A tyrosine on one strand of the target, an Lcl C-terminal domain-containing protein from Leptospira, lay where both helices of a 63-residue minibinder came to rest. Around it were a short helical stretch of valines and lysine, and several loops.

Target sequence: MKWGRVFLPWFFLGVLSVNAYTGPFTNIGDGTVLDQKSGLVWQRCASGQGSAGDSYTDCSVGAANAVAWTAALAYCNSLNLGGGGWRLPSVKELVSLVDYSKTASPFINQTFFPNAADSYWTSTTHPSGSYKFQAYQVIFTSGTYDTFDKATSAVRVRCVR

Starting binder: QSAEERRLKQAQMESGLDYMDRFEEKGIPIDDEIDDLLNRALQAKNPEELKEVEKELEEKLNQ

The predicted pose of the binder on its target:
């Protein structure tokens, strides 16, 4: 299921209201967040942030890891946080966390995803054959997405299951 | 950001993702020309420019 594309009207711009905000969310308390709309479970703190010792309260322990794309994939696939089954989100999944109801950066619900970094990898490779060395990232400081070189260790990771 | 700017940003994001899916559904490969249109949609400065780019994207879908 893709929140931005419930395909029956793939035109989410149709007569149904466009929802400018995200959630509702549930903080599970084990470092994970349930998005009640999509049923997806998200990492509350990004890779490198947070601690079980403080129940991932504000994600202030540590710092968000900036890694290359293949390391982002490997990190999510190996993550055990409230269980396994984690993966790097698709661009559509990660865009579902962009909160357009906010008036100031970062454009994400900071109650549920505190201390968010600038940008995060997605599993979605650039669609053009000429640019397969790039993948999409979502940029919460500007509320948009673009593509970036898979080999550059400059983008952060937030896993989903 | 003004409410108008936020609405434009949301429209750009939704449009880009929607067209990527529609090309995939029709089996139309995204070549460099279509990729350029998708980037122009994300960069649109106002709703009129976005609509103009979307018209070009629709033409590509229907070829």
């Amino acid at each position: 299921m893709k929140w931005g594309r419930v395909f029956l009207p793939w035109f989410f711009l149709g007569v149904l209201s466009v929802n400018a905000y995200t959630g509702p969310f549930t903080n599970i308390g084990d470092g994970t967040v349930l998005d009640q709309k999509s049923g997806l479970v998200w990492q509350r703190c990004a890779s490198g942030q947070g601690s079980a010792g403080d129940s991932y309260t504000d994600c202030s322990v540590g710092a968000a890891n900036a890694v290359a794309w293949t390391a982002a994939l490997a990190y999510c696939n190996s993550l055990n946080l409230g269980g396994g089954g984690w993966r790097l989100p698709s661009v559509k999944e990660l865009v579902s966390l962009v909160d357009y109801s906010k008036t100031a950066s970062p454009f994400i619900n900071q109650t549920f995803f505190p201390n968010a970094a600038d940008s995060y990898w997605t599993s979605t490779t650039h669609p053009s054959g000429s640019y397969k060395f790039q993948a999409y990232q979502v940029i919460f400081t500007s509320g948009t997405y673009d593509t970036f070189d898979k080999a550059t260790s400059a983008v952060r990771v937030r896993c989903v299951r | 950001q003004s409410a108008e700017e936020r609405r434009l940003k949301q429209a750009q994001m939704e449009s880009g993702l929607d067209y990527m899916d529609r090309f995939e559904e029709k089996g139309i490969p995204i070549d460099d020309e279509i990729d350029d249109l998708l980037n122009r949609a994300l960069q649109a400065k106002n709703p009129e420019e976005l609509k103009e780019v979307e018209k070009e994207l629709e033409e590509k879908l229907n070829q």

All structures and effects on binding described here were computed, not measured. At the start, the binder's Met13, Leu17, Met20 and Leu42 gathered on that tyrosine, the target's Tyr145. Each mutant was made from, and compared with, the best design so far, called the template.

The first mutant, with isoleucine in place of Met20 and methionine in place of Asp21, ranked lower. In the binder's first helix, Met20 had rested on the target's Tyr136 and Tyr145, and Asp21 had formed a salt bridge with target Lys92. Losing that charge pair may have mattered, but the mutant could not be placed reliably.

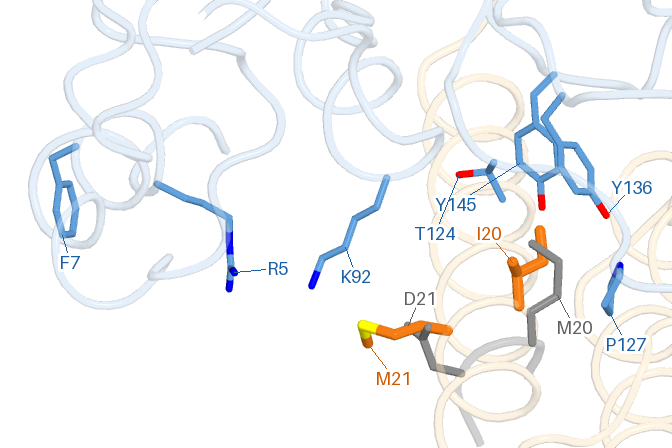
Isoleucine in place of Met20 and methionine in place of Asp21, with old side chains gray, new ones orange, and target residues, including Lys92, Tyr136 and Tyr145, blue. These views use one predicted model apiece and draw its polar contacts as dashes; only those that persist from model to model count as bonds in the text.

Valine in place of Leu17, with asparagine in place of Asp18, left the ranking about level, and the template was kept. Valine retained the target's Lys92, Val95 and Tyr145 but no longer reached Val91, while asparagine only grazed Lys92. Leucine's full length appeared dispensable.

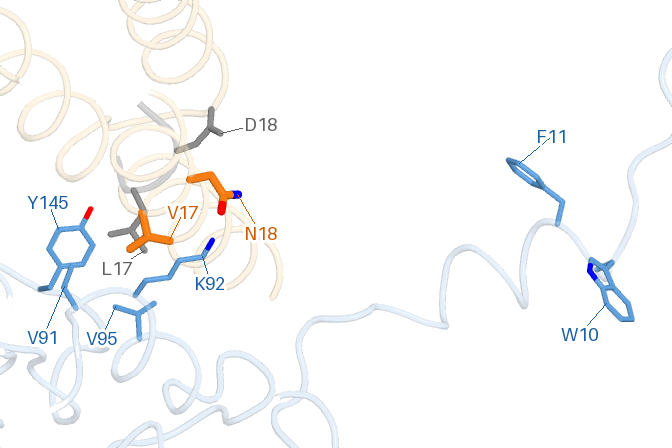
Valine in place of Leu17 and asparagine in place of Asp18, with target Val91, Lys92, Val95 and Tyr145.

With glutamine in place of Leu17 and isoleucine in place of Leu42, the binder ranked far lower. No dependable arrangement emerged. A polar amide probably suited the target's Val91 and Val95 poorly, although the second-helix change also altered a neighbor of target Tyr145.

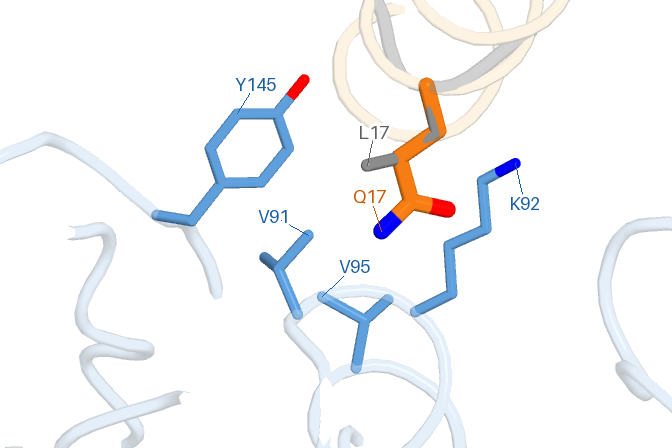
Glutamine in place of Leu17, laid onto the template's pose beside target Val91, Lys92, Val95 and Tyr145.

Phenylalanine in place of both Lys9 and Leu17 ranked far lower. Lys9 had hydrogen-bonded to the target's Ser142 backbone and lain against Gly143. The mutant's position was uncertain, so crowding by a rigid ring in leucine's former space remained an inference.

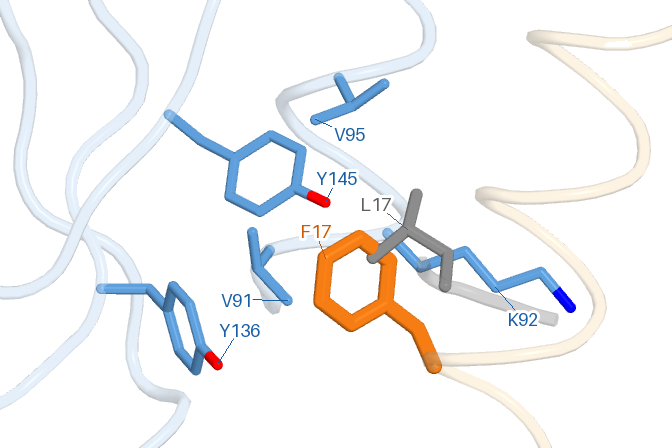
Phenylalanine in place of Leu17, with target Val91, Lys92, Val95, Tyr136 and Tyr145.

A mutant with alanine in place of Leu17 and glutamine in place of Glu24 ranked higher and became the template. The binder shifted, with Ala17 against the target's Lys92 and Val95. Gln24 hydrogen-bonded to the backbone of target Thr125, where glutamate had made no lasting contact; an amide can donate such a bond, as a carboxylate cannot. The start of the first helix gained packing against target Tyr21 and Tyr100, while losses included the binder's Asp21 salt bridge and Lys9 hydrogen bond. Neither change could be credited alone.

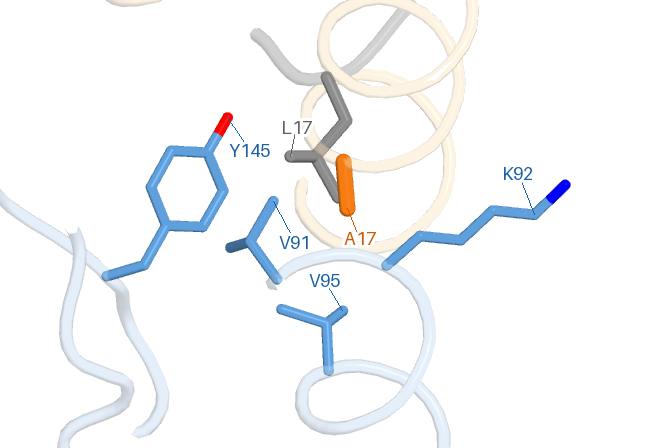
Alanine in place of Leu17, with target Val91, Lys92, Val95 and Tyr145.

Glutamate in place of Arg7 and threonine in place of Ile30 lowered the ranking. Arg7 had lain against target Tyr21, which glutamate scarcely reached. In the binder's connecting loop, threonine kept a hydrogen bond with target Ser128 but leaned on Pro127 instead of His126. The binder's Arg6 also left target Tyr100 and Thr103, so the cost may have arisen at either end of the interface.

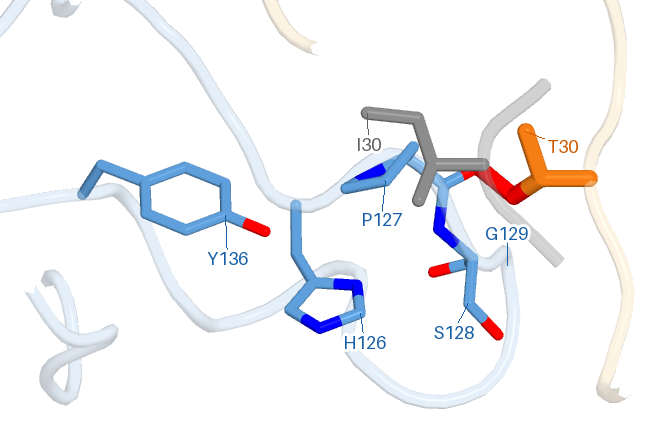
Threonine in place of Ile30, with target His126, Pro127 and Ser128.

Glutamate in place of Ala3, together with alanine in place of Leu42, ranked higher, and both were carried forward. Ala3 had only brushed target Tyr21, whereas Glu3 lay against it and formed a hydrogen bond. Ala42 gave up leucine's contact with target Tyr145. The binder's Arg6 moved from target Tyr100 and Thr103 to Tyr21, and its Arg7 and Gln10 gained bonds to the target backbone nearby. These gains may have outweighed the losses, or the smaller residue at 42 may itself have helped.

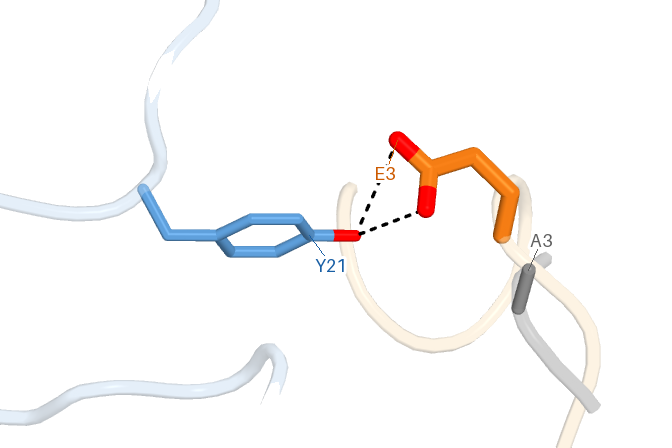
Glutamate in place of Ala3, with target Tyr21.

When tryptophan was put in place of both Met13 and Pro29, the mutant ranked far lower. Met13 had fitted among the target's Tyr100, Thr144 and Tyr145, while Pro29, in the binder's loop, hardly met target Ser128. No reliable complex resulted. A bulky indole plausibly failed to fit where flexible methionine had.

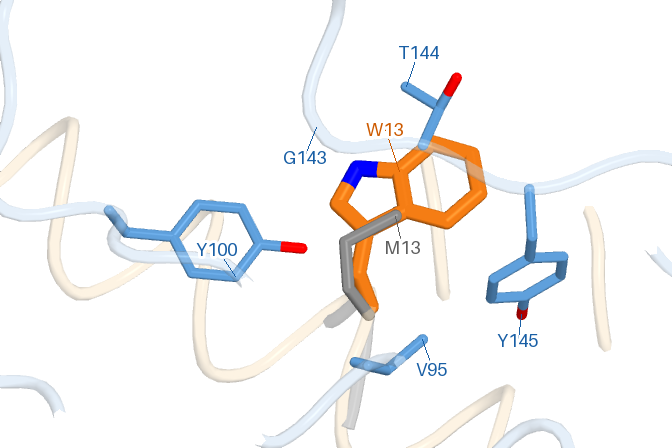
Tryptophan in place of Met13, with target Val95, Tyr100, Gly143, Thr144 and Tyr145.

Lysine in place of Arg7 and histidine in place of Ala17 ranked far below the template. Arg7 had engaged the target's Asn19 backbone and Tyr21, and Ala17 had nestled among its Val91, Lys92 and Val95. Histidine was probably too large and polar for that recess, though there was no trustworthy placement to confirm it.

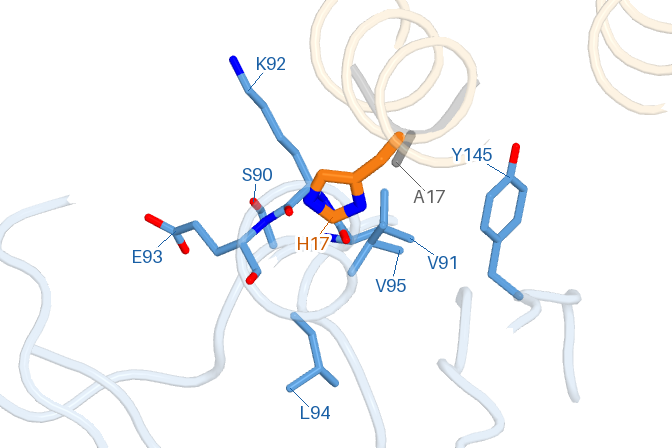
Histidine in place of Ala17, laid onto the template's pose beside target Val91, Lys92, Val95 and Tyr145.

The mutant bearing arginine in place of Gln12 and lysine in place of Gln24 ranked far lower. Position 12 went from skimming target Tyr145 to no stable contact. Lys24 stayed against target Thr124 but bonded to the backbone of Ser123 instead of Thr125, and the binder's Glu3 and Gln10 loosened on target Tyr21. These modest differences did not fully explain so large a fall.

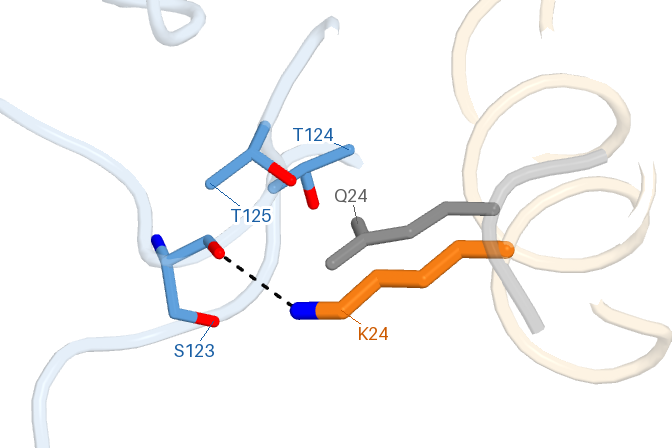
Lysine in place of Gln24, with target Ser123, Thr124 and Thr125.

Arginine in place of Gln12, now paired with glutamine in place of Met20, also ranked far lower. The binder found no settled position. An amide would be a poor substitute for methionine against the target's Tyr136 and Tyr145 rings, but Arg12, shared with the preceding mutant, could have contributed to both results.

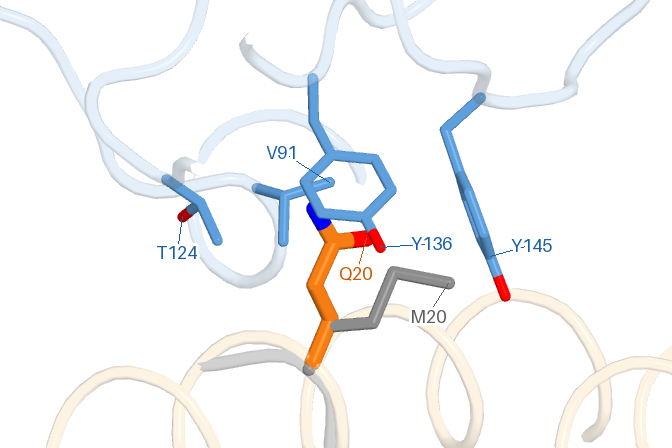
Glutamine in place of Met20, laid onto the template's pose beside target Val91, Thr124, Tyr136 and Tyr145.

Isoleucine in place of both Arg7 and Glu14 sent the ranking far lower. Ile7 lay against the target's Leu16, Ala20 and Tyr21, and Ile14 against Val95, which glutamate had only grazed. However, arginine's hydrogen bond disappeared, as did those from the binder's Glu3 and Gln10 to target Tyr21, with Gln10 turning to the target's Val98 and Tyr100 backbone. The added nonpolar contact apparently did not compensate.

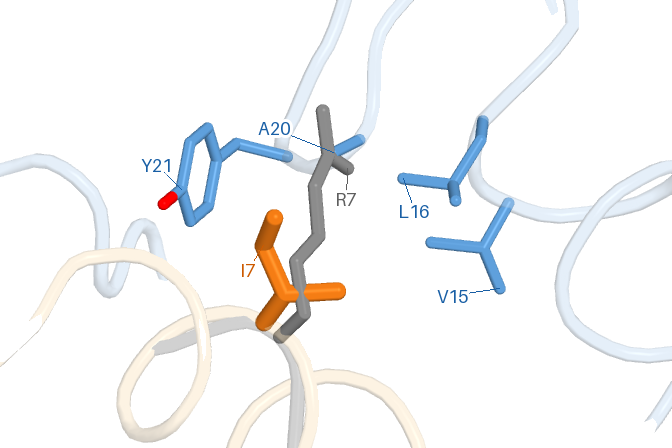
Isoleucine in place of Arg7, with the old binder laid onto the new pose beside target Val15, Leu16, Ala20 and Tyr21.

With isoleucine in place of Glu14 and phenylalanine in place of Asp21, the design ranked far lower. Here position 14 remained at the fringe of target Val95. Asp21 had hydrogen-bonded to the target's Ser90, Thr124 and Lys92 backbone, whereas phenylalanine merely leaned on Ser90. The binder's Gln24 also lost its bond to target Thr125, suggesting that the ring disturbed its surroundings for little return.

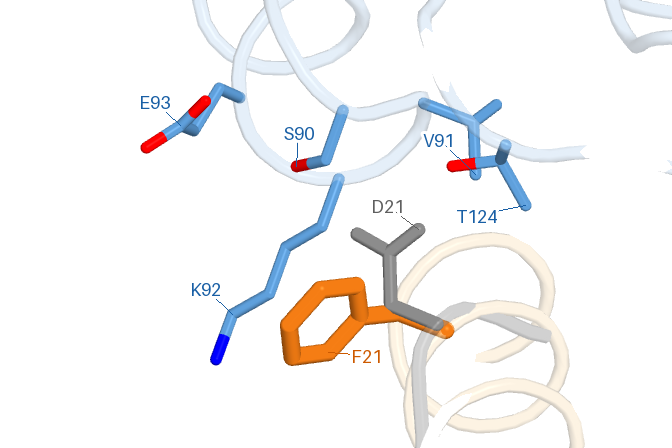
Phenylalanine in place of Asp21, with target Ser90, Val91, Lys92 and Thr124.

Leucine in place of Lys9 and glycine in place of Ala17 ranked far lower. Lys9 had lain along target Tyr100, and the mutant's own contacts could not be assigned with confidence. Glycine removed the methyl group facing the target's valines and tends to destabilize helices, either of which could have hurt.

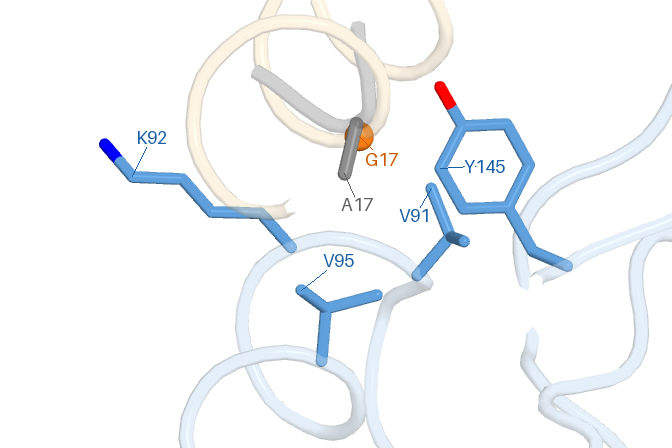
Glycine in place of Ala17, laid onto the template's pose beside target Val91, Lys92, Val95 and Tyr145.

Tryptophan in place of Glu3 and glutamine in place of Ala17 gave a far lower rank. Glutamate's hydrogen bond to target Tyr21 was forfeited, and no convincing complex formed. As with the earlier glutamine at 17, a polar group facing the target's valines was a likely liability.

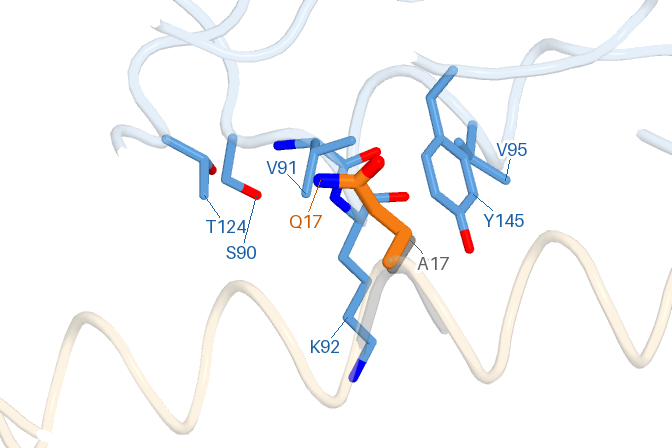
Glutamine in place of Ala17, laid onto the template's pose beside target Ser90, Val91, Lys92 and Val95.

Isoleucine in place of Met20 and methionine in place of Asp21, made this time on the current template, ranked higher and were kept. Ile20 held the target's Tyr136 and Tyr145 and added Val91. Met21 exchanged aspartate's hydrogen bonds for packing across target Ser90, Val91, Lys92 and Thr124. The binder's Arg6 returned to target Tyr100, while its Glu3 left target Tyr21. The same pair had ranked lower in the starting design, so its effect depended on the intervening changes; perhaps the shift that accompanied Ala17 and Gln24 had made room for it.

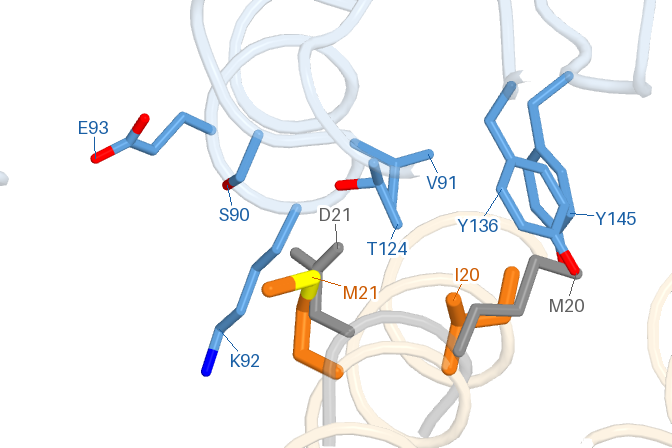
Isoleucine in place of Met20 and methionine in place of Asp21, with target Ser90, Val91, Lys92, Thr124, Tyr136 and Tyr145.

This mutant was the best overall, ranking far higher than the start, with a confidently predicted interface. It carried Glu3, Ala17, Ile20, Met21, Gln24 and Ala42.

Final binder: QSEEERRLKQAQMESGADYIMRFQEKGIPIDDEIDDLLNRAAQAKNPEELKEVEKELEEKLNQ

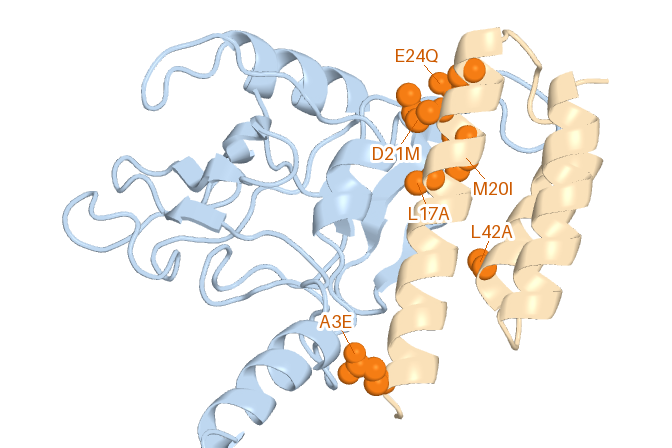
The final complex, with the target pale blue, the binder pale orange, and side chains that differ from the start as orange spheres.

The predictions favored a first helix with a closely fitted nonpolar face: methionine at 13 along the target's Gly143 to Tyr145, alanine at 17 against its Val91, Lys92 and Val95, and isoleucine at 20 on its Tyr136 and Tyr145. Flexible methionine suited position 21, but only as tested with Ile20 on the later template. Polar side chains held the two ends. The binder's Arg6, Arg7, Lys9 and Gln10 engaged the region of target Tyr21 and Tyr100, and its Gln24 bonded to the target's Thr125 backbone. Its Asp32 and Asp35, helped by Ile30, met the target loop from His126 to Ser130, while its Asp18 paired with target Lys92.

Since changes always came in pairs, the cautions remained inferences. The predictions disfavored aromatic, polar or glycine residues at 17, bulky rings at 13 and 21, an amide at 20, arginine at 12, lysine at 24, and replacement of Arg7.